Scientist: The surface this binder covers is a stretch of beta strands and neighboring loops on bacterial FabZ, the 3-hydroxyacyl-[acyl-carrier-protein] dehydratase.

The target sequence is: MTEGSPIKFELVDINAILQTLPHRFPMLLIDRVINIRADYSGIGIKNVTFNEPAFQGHFPERPVYPGVMMIEAMAQTAGVIGIKSVEGTEKPRAVYFLTIDKCKFRKPVLPGDTIEYHMRSLGRRKTMWWFHGDAKVNGQVVAEADVGAMLTD

The starting 79-residue minibinder is: SEARMRELIRRLEALPEAAHELNKKNQDDDDAFALFKETALFLSAAENGQGVTAEDVEEFIEKNSARLERIQARIAAEQ

Modelled complex:
Amino acid sequence: MTEGSPIKFELVDINAILQTLPHRFPMLLIDRVINIRADYSGIGIKNVTFNEPAFQGHFPERPVYPGVMMIEAMAQTAGVIGIKSVEGTEKPRAVYFLTIDKCKFRKPVLPGDTIEYHMRSLGRRKTMWWFHGDAKVNGQVVAEADVGAMLTD
Amino acid sequence: SEARMRELIRRLEALPEAAHELNKKNQDDDDAFALFKETALFLSAAENGQGVTAEDVEEFIEKNSARLERIQARIAAEQ
Repeated sequence: MTEGSPIKFELVDINAILQTLPHRFPMLLIDRVINIRADYSGIGIKNVTFNEPAFQGHFPERPVYPGVMMIEAMAQTAGVIGIKSVEGTEKPRAVYFLTIDKCKFRKPVLPGDTIEYHMRSLGRRKTMWWFHGDAKVNGQVVAEADVGAMLTD
Repeated sequence: SEARMRELIRRLEALPEAAHELNKKNQDDDDAFALFKETALFLSAAENGQGVTAEDVEEFIEKNSARLERIQARIAAEQ
């Protein structure tokens, strides 16, 4: 690694996420983030279980994890990657979407699946961030999108 | 070959890394931002096997290494 390479974090567990992001149940949608290269890349992990609130209504006769919740989880993963780039940074009060582009849902995600949100930075302008995300289950891309977001107090 | 593609992807990884540093230091520069975005997206496509050949990667590296150098030189001249 040369000077200027991103700082690495092997694991940001749920306790660290709670200190990093303002999101809480039922809208905190990731369990941990691994393999972080600060402000550059990382992998968000979600273990999908049948007892989650979403499956009460989505759908009673055919449980399938909502695709839009995966896009939100991509933004949360990106937020952890970006915030961990600055040691001692105060937790933001909110994160706003700016853009969701080139979004595709390729395969359904079911109770019992583990989702990996592979996030890669596309650029930053002050408090605005853009990331490319690939959601993978068992190594296969099930969804993808480009997400742009802004941190706010 | 599979070995050739792995080597090319390893070489490719240096471009978004360098472009990231350029974007980080020059956040108002549109060329730096575009280079980083384009190289990061291409790396993802290549890693996921999304219609990217070894020849595509080799051509991309050559073109965008030269592009990186031109952007760096322009930014240096403006300071």

How do they meet?

Colleague: Two binder helices and their connecting loop cover the target from Arg120 to Lys126 and around Tyr40. Every structure and binding effect here is computed, not measured.

Scientist: Does swapping the binder's Phe33 to Lys make it less effective?

Colleague: Yes, far less effective, by prediction. Phe33 rests on the target's Gly123, Arg125 and Trp130, and with lysine no reliable complex emerges. Replacing a ring with a positive charge beside an arginine probably costs packing and adds repulsion.

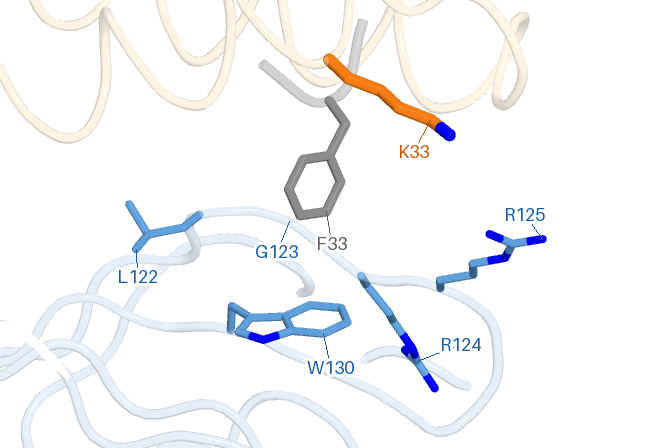
Phe33 to Lys, old side chain gray and new orange, with target residues including Gly123, Arg125 and Trp130 in blue. In every panel, a dashed line is a polar contact in that particular model; the discussion ignores those that don't recur across predictions.

Scientist: Consider Glu17 to Leu with Leu41 to Tyr. Does that raise, lower or preserve binding?

Colleague: It sharply lowers predicted binding. Glu17 originally forms a salt bridge with target Arg37, while Leu41 touches target Leu122 and His132. Tyrosine may be too bulky there, but the design has no dependable placement, and neither swap can be singled out.

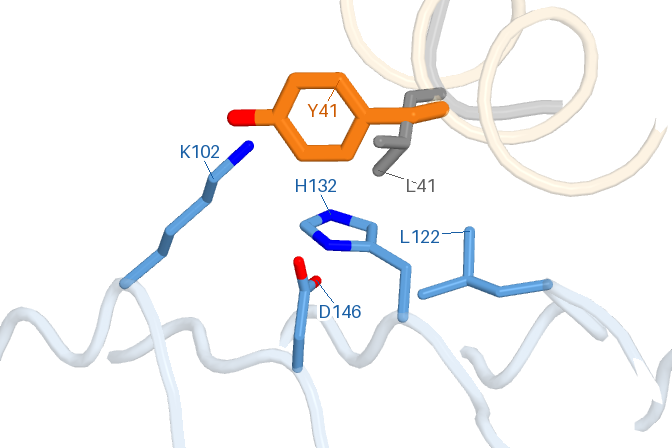
Leu41 to Tyr, near target Leu122, His132 and Asp146.

Scientist: Suppose someone changes Glu47 to Asp. Is that an upgrade?

Colleague: No, a predicted downgrade. Both acids form a salt bridge with target Arg120, so the contacts don't explain it. Perhaps the shorter one reaches less comfortably.

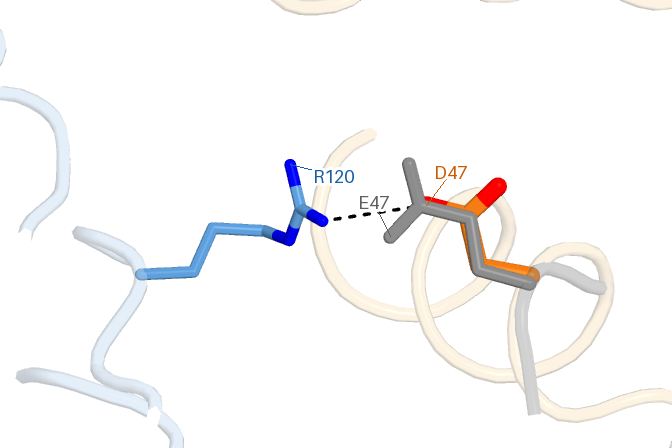
Glu47 to Asp, beside target Arg120.

Scientist: Sort Glu13 to Tyr: stronger binder, weaker binder or no change?

Colleague: Weaker, as modelled. Glu13 only grazes target Tyr40, whereas tyrosine leans on target Thr2 and Glu3. Binder Glu17 gains contacts with target Gly4 and Ser5 but loses its bridge to Arg37, apparently a poor trade.

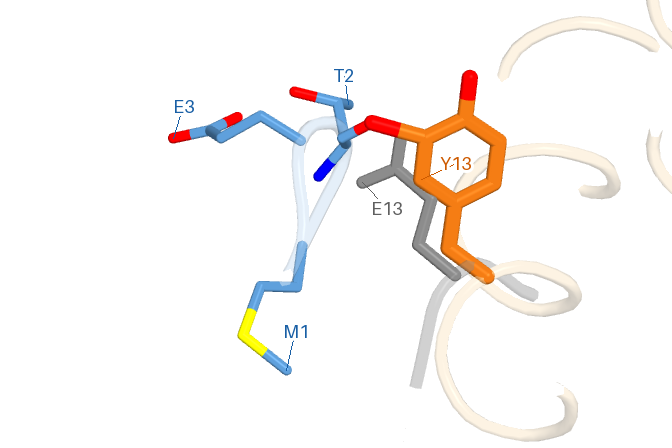
Glu13 to Tyr, with target Met1, Thr2 and Glu3.

Scientist: I'm worried Glu17 to Met with Asn23 to Gln might wreck binding. Should I be?

Colleague: No, binding is expected to improve, and this design becomes the current lead. Met17 gives up the bridge to target Arg37 and lies against Pro6 and Tyr40, which suit a flexible nonpolar chain. Gln23 keeps the hydrogen bond to target Arg124's backbone, and binder Gln27 gains packing against that arginine. Either swap could be responsible.

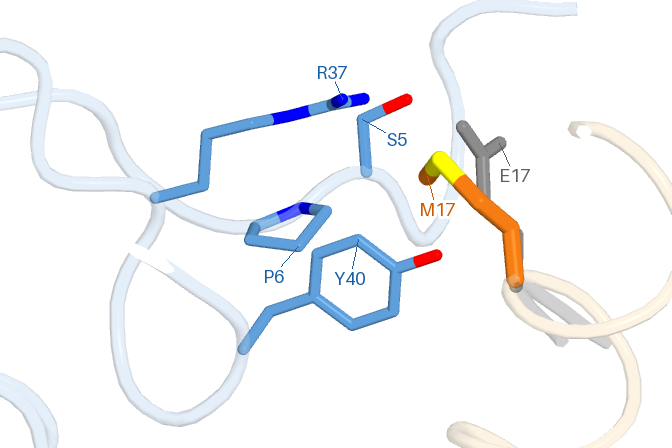
Glu17 to Met, among target Ser5, Pro6, Arg37 and Tyr40.

Scientist: What is the net effect of changing Gln27 to Met and Ala40 to Leu in the current lead?

Colleague: A large predicted loss, with no credible docking. Gln27 touches target Arg124 and makes backbone-mediated hydrogen bonds with Arg125 and Lys126, while binder Ala40 sits against target Arg120. Lost hydrogen bonding, crowding or both could be responsible.

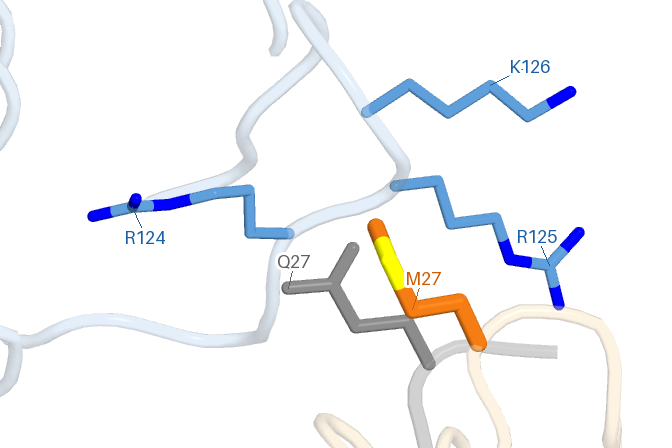
Gln27 to Met, beside target Arg124, Arg125 and Lys126.

Scientist: Does Gln27 to Trp render the binder less effective?

Colleague: Yes, much less effective in the prediction, which cannot place it reliably. A bulky indole probably cannot reproduce glutamine's hydrogen bond to the backbone of target Lys126.

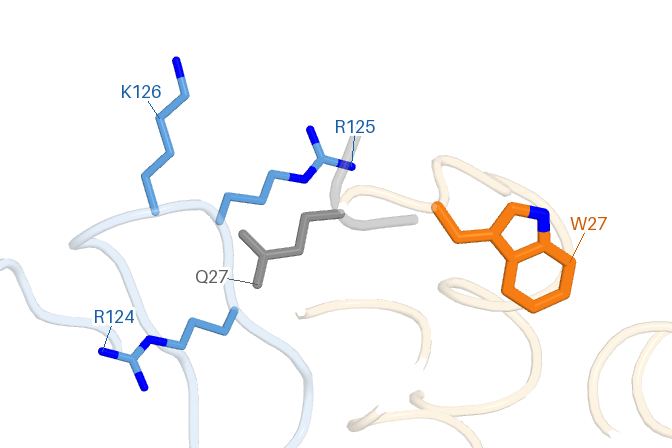
Gln27 to Trp, laid onto the earlier design's pose beside target Arg124, Arg125 and Lys126.

Scientist: Take Gln27 to Met alone. Does it raise, lower or preserve binding?

Colleague: It greatly lowers predicted binding, so this swap suffices to unsettle the complex. Methionine is about glutamine's size, which suggests that the target's loop needs the polar amide.

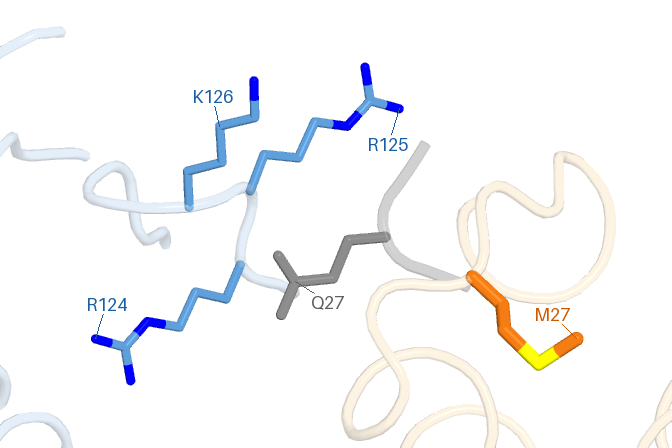
Gln27 to Met, laid onto the earlier design's pose beside target Arg124, Arg125 and Lys126.

Scientist: Would Ala40 to Met be an upgrade?

Colleague: No, a computed downgrade. Methionine extends the contact from target Arg120 to Tyr40 and Ser121. New polar contacts appear elsewhere, but binder Gln23 loses its hydrogen bond to target Arg124, and Gln27 its packing there. The extra bulk may shift the binder.

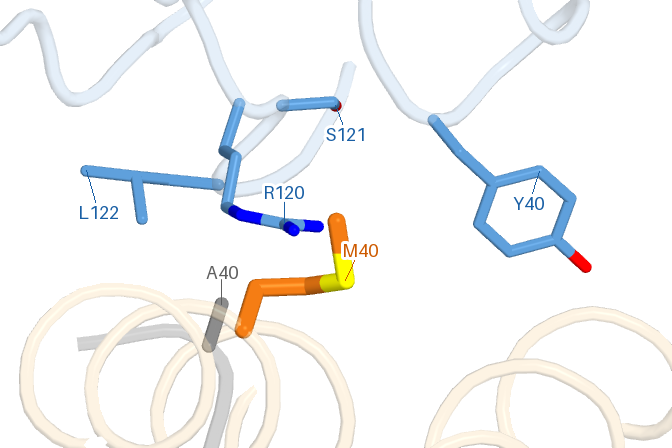
Ala40 to Met, with target Tyr40, Arg120, Ser121 and Leu122.

Scientist: Which bin takes Lys25 to Glu: stronger, weaker or unchanged?

Colleague: Stronger, by prediction, and it joins the current lead. Neither residue touches the target consistently, so contacts don't explain the gain. Added negative charge might suit this arginine-rich surface.

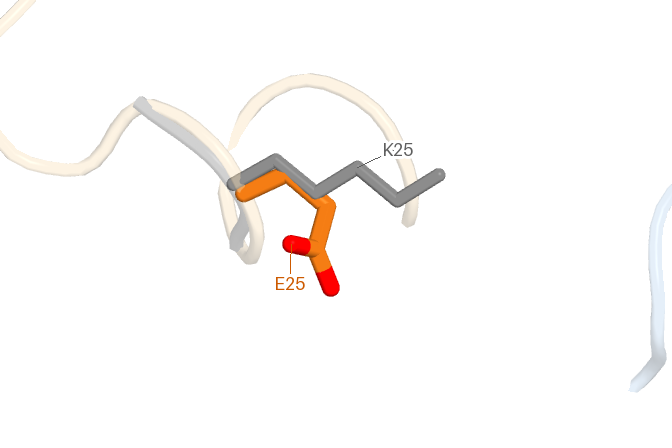
Lys25 to Glu, with no target residue close enough to draw.

Scientist: Should I worry about Lys37 to Gln with Gln50 to Leu?

Colleague: Yes, binding is predicted to worsen greatly. Position 37 still touches target Leu122, but leucine forfeits Gln50's hydrogen bond to target Glu144. Binder Met17 also slips from target Pro6 to Gly4. These losses may matter, though the swaps' effects can't be separated.

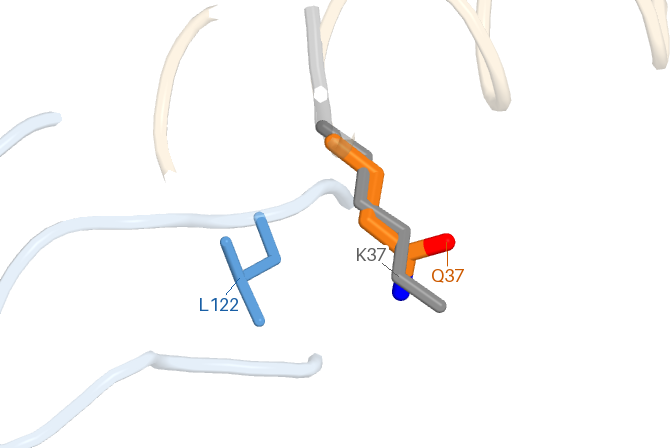
Lys37 to Gln, beside target Leu122.

Scientist: What is the net effect of Glu21 to Phe with Leu41 to Gly?

Colleague: A heavy predicted loss, leaving the binder's position uncertain. Glu21 only brushes target Gly4, while Leu41 covers target Leu122 and His132. Glycine removes that side chain and may loosen the helix, though phenylalanine could also contribute.

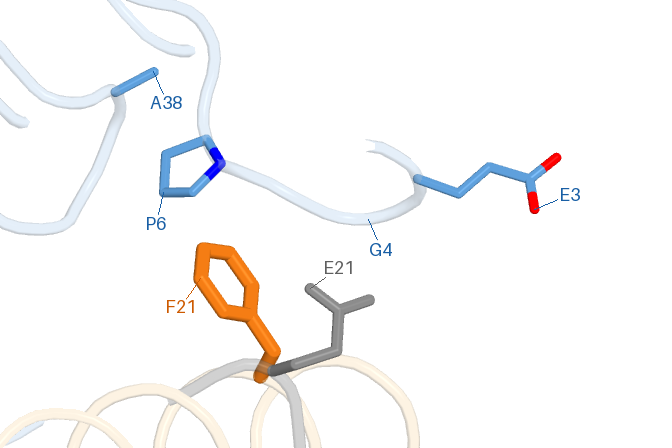
Glu21 to Phe, near target Glu3, Gly4, Pro6 and Ala38.

Scientist: Does Phe33 to Met with Ser44 to Glu make the binder less effective?

Colleague: Yes, far less, as modelled, and no trustworthy complex forms. The design removes both the flat ring over target Gly123 and the small hydroxyl bonded to target Arg120. Either loss might be decisive.

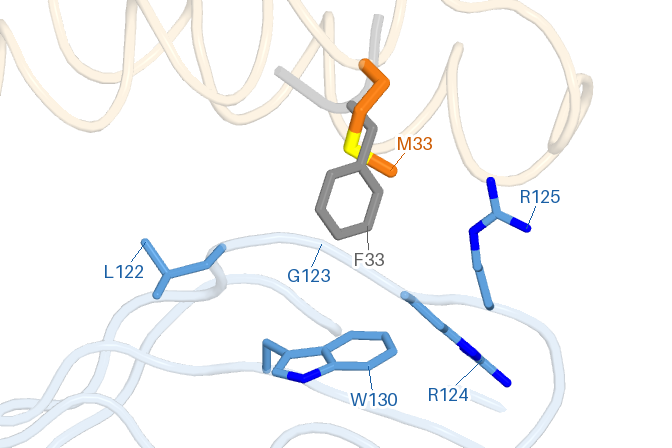
Phe33 to Met, near target Gly123, Arg125 and Trp130.

Scientist: Consider Phe36 to Tyr. Does binding rise, fall or hold?

Colleague: It falls steeply in the prediction. The ring still covers target Tyr40 and Ser121 through Gly123, and even adds hydrogen bonds to Ser121. The contacts don't account for the drop, though burying a hydroxyl may cost more than those bonds repay.

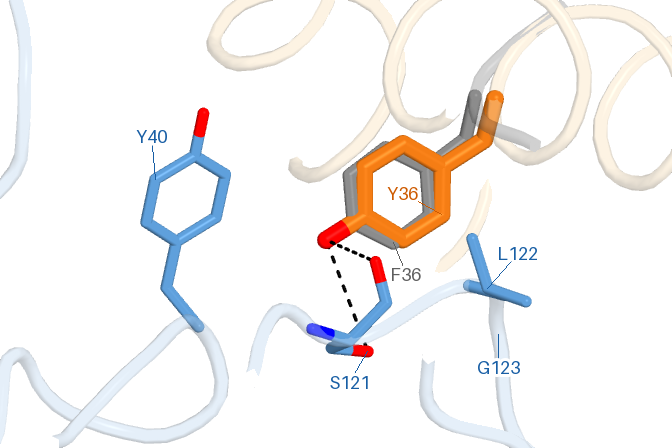
Phe36 to Tyr, with target Tyr40, Ser121, Leu122 and Gly123.

Scientist: Suppose someone swaps Lys24 to Met and Leu41 to Ile. An upgrade?

Colleague: No, more of a predicted wash, so the current lead stays. Lys24 scarcely meets target Asp39, while methionine settles against target Arg124. Isoleucine keeps target Leu122 but loses His132. The gain and loss may cancel.

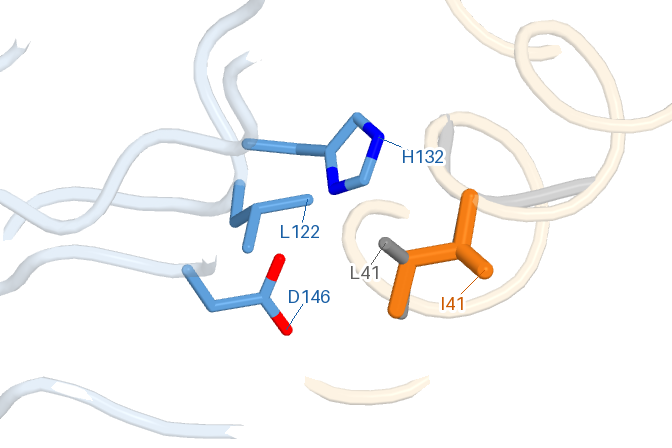
Leu41 to Ile, near target Leu122, His132 and Asp146.

Scientist: I'm worried Pro16 to Ile might hurt. Should I be?

Colleague: Yes, predicted binding is much worse. Proline's faint touch on target Tyr40 disappears, and binder Met17 moves from target Pro6 to Ser5. Proline may shape the first helix in a way that positions its neighbors.

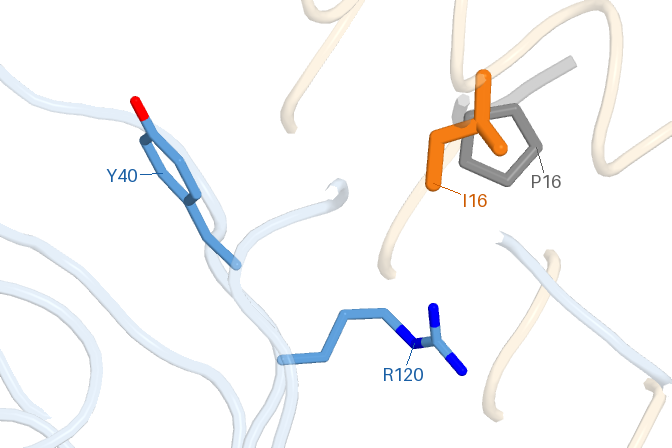
Pro16 to Ile, with target Tyr40 and Arg120.

Scientist: Sort His20 to Phe with Ala45 to Lys: stronger, weaker or no change?

Colleague: A stronger predicted binder, and both swaps enter the current lead. Histidine touches target Tyr40 and hydrogen-bonds to Asp39's backbone. Phenylalanine trades that bond for broader packing across Pro6, Asp39 and Tyr40. Position 45 makes no lasting contact either way, so the ring is a plausible cause, but it isn't isolated.

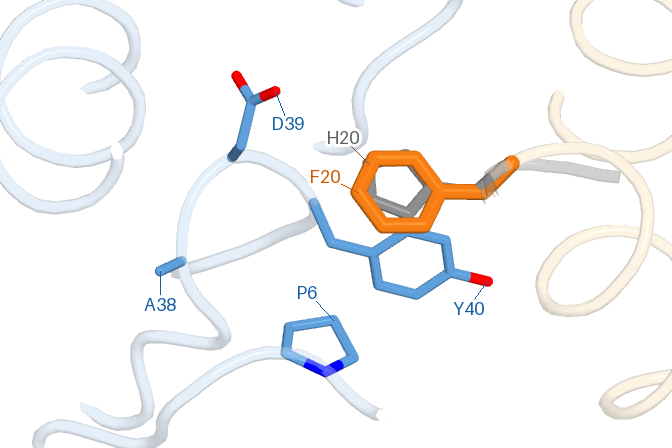
His20 to Phe, among target Pro6, Ala38, Asp39 and Tyr40.

Scientist: What is the net effect of Gln23 to Glu with Phe36 to Tyr?

Colleague: A large computed loss, without a convincing bound arrangement. Glutamate cannot donate a hydrogen bond to target Arg124's backbone as glutamine can. But Tyr36 already hurts on its own in an earlier design, so glutamate's share is unclear.

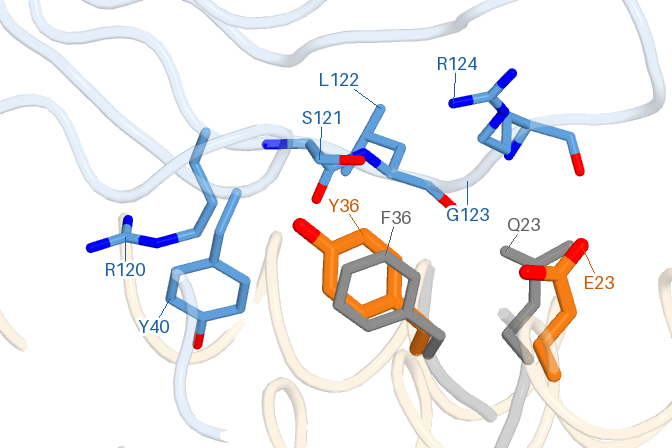
Phe36 to Tyr and Gln23 to Glu, laid onto the earlier design's pose near target Tyr40 and Arg120 through Arg124.

Scientist: Does Glu21 to Asp with Asp30 to Thr leave the binder less effective?

Colleague: Yes, far less by prediction, with no secure placement. Glu21 only skims target Gly4 through Pro6, whereas Asp30 forms a salt bridge with target Arg125. Losing that charge pair is a likely reason, though the swaps come together.

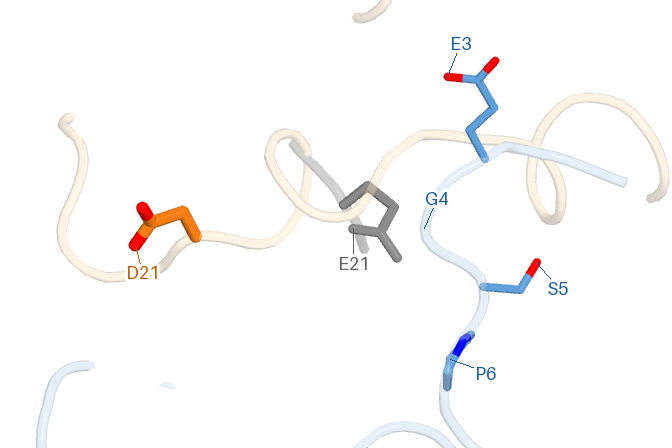
Glu21 to Asp, laid onto the earlier design's pose near target Glu3 through Pro6.

Scientist: Which design is best overall?

Colleague: The one carrying Glu17 to Met, His20 to Phe, Asn23 to Gln, Lys25 to Glu and Ala45 to Lys. Its interface is confidently modelled, and its predicted binding is far better than the starting design's.

Its sequence is: SEARMRELIRRLEALPMAAFELQKENQDDDDAFALFKETALFLSKAENGQGVTAEDVEEFIEKNSARLERIQARIAAEQ

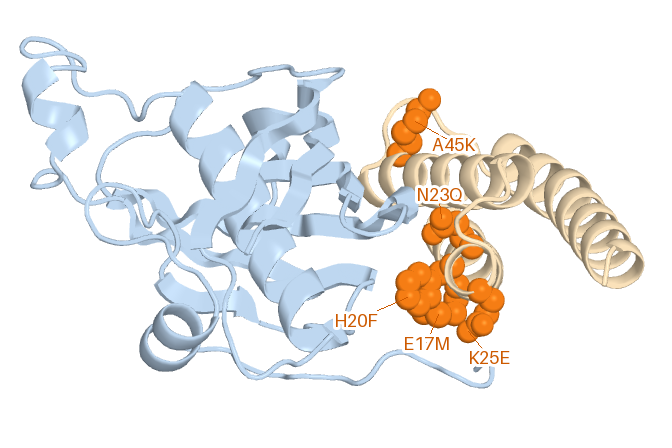
The final complex, target pale blue and binder pale orange, with side chains that differ from the start as orange spheres.

Scientist: So what does this target want from a binder?

Colleague: The predictions favor a nonpolar center, with binder Phe33, Phe36 and Leu41 over the target strand around Leu122 and Gly123, and a small Ala40 alongside. They also favor designs with nonpolar Met17 and Phe20 against target Pro6 and Tyr40.

Polar contacts surround that center. Binder Gln23 and Gln27 offer amides to the target backbone, Asp30 and Glu47 pair with target Arg125 and Arg120, Ser44 bonds to target Arg120, and Asn48 reaches target Asp134 and Lys136. Away from the main contacts, the binder fares better with proline at 16 and glutamate at 25.

The predictions argue against lysine at 33, a hydroxyl on the ring at 36, hydrophobic replacements at 27, bulk at 40, tyrosine at 13 and a shorter acid at 47. Extra contacts alone don't guarantee better predicted binding.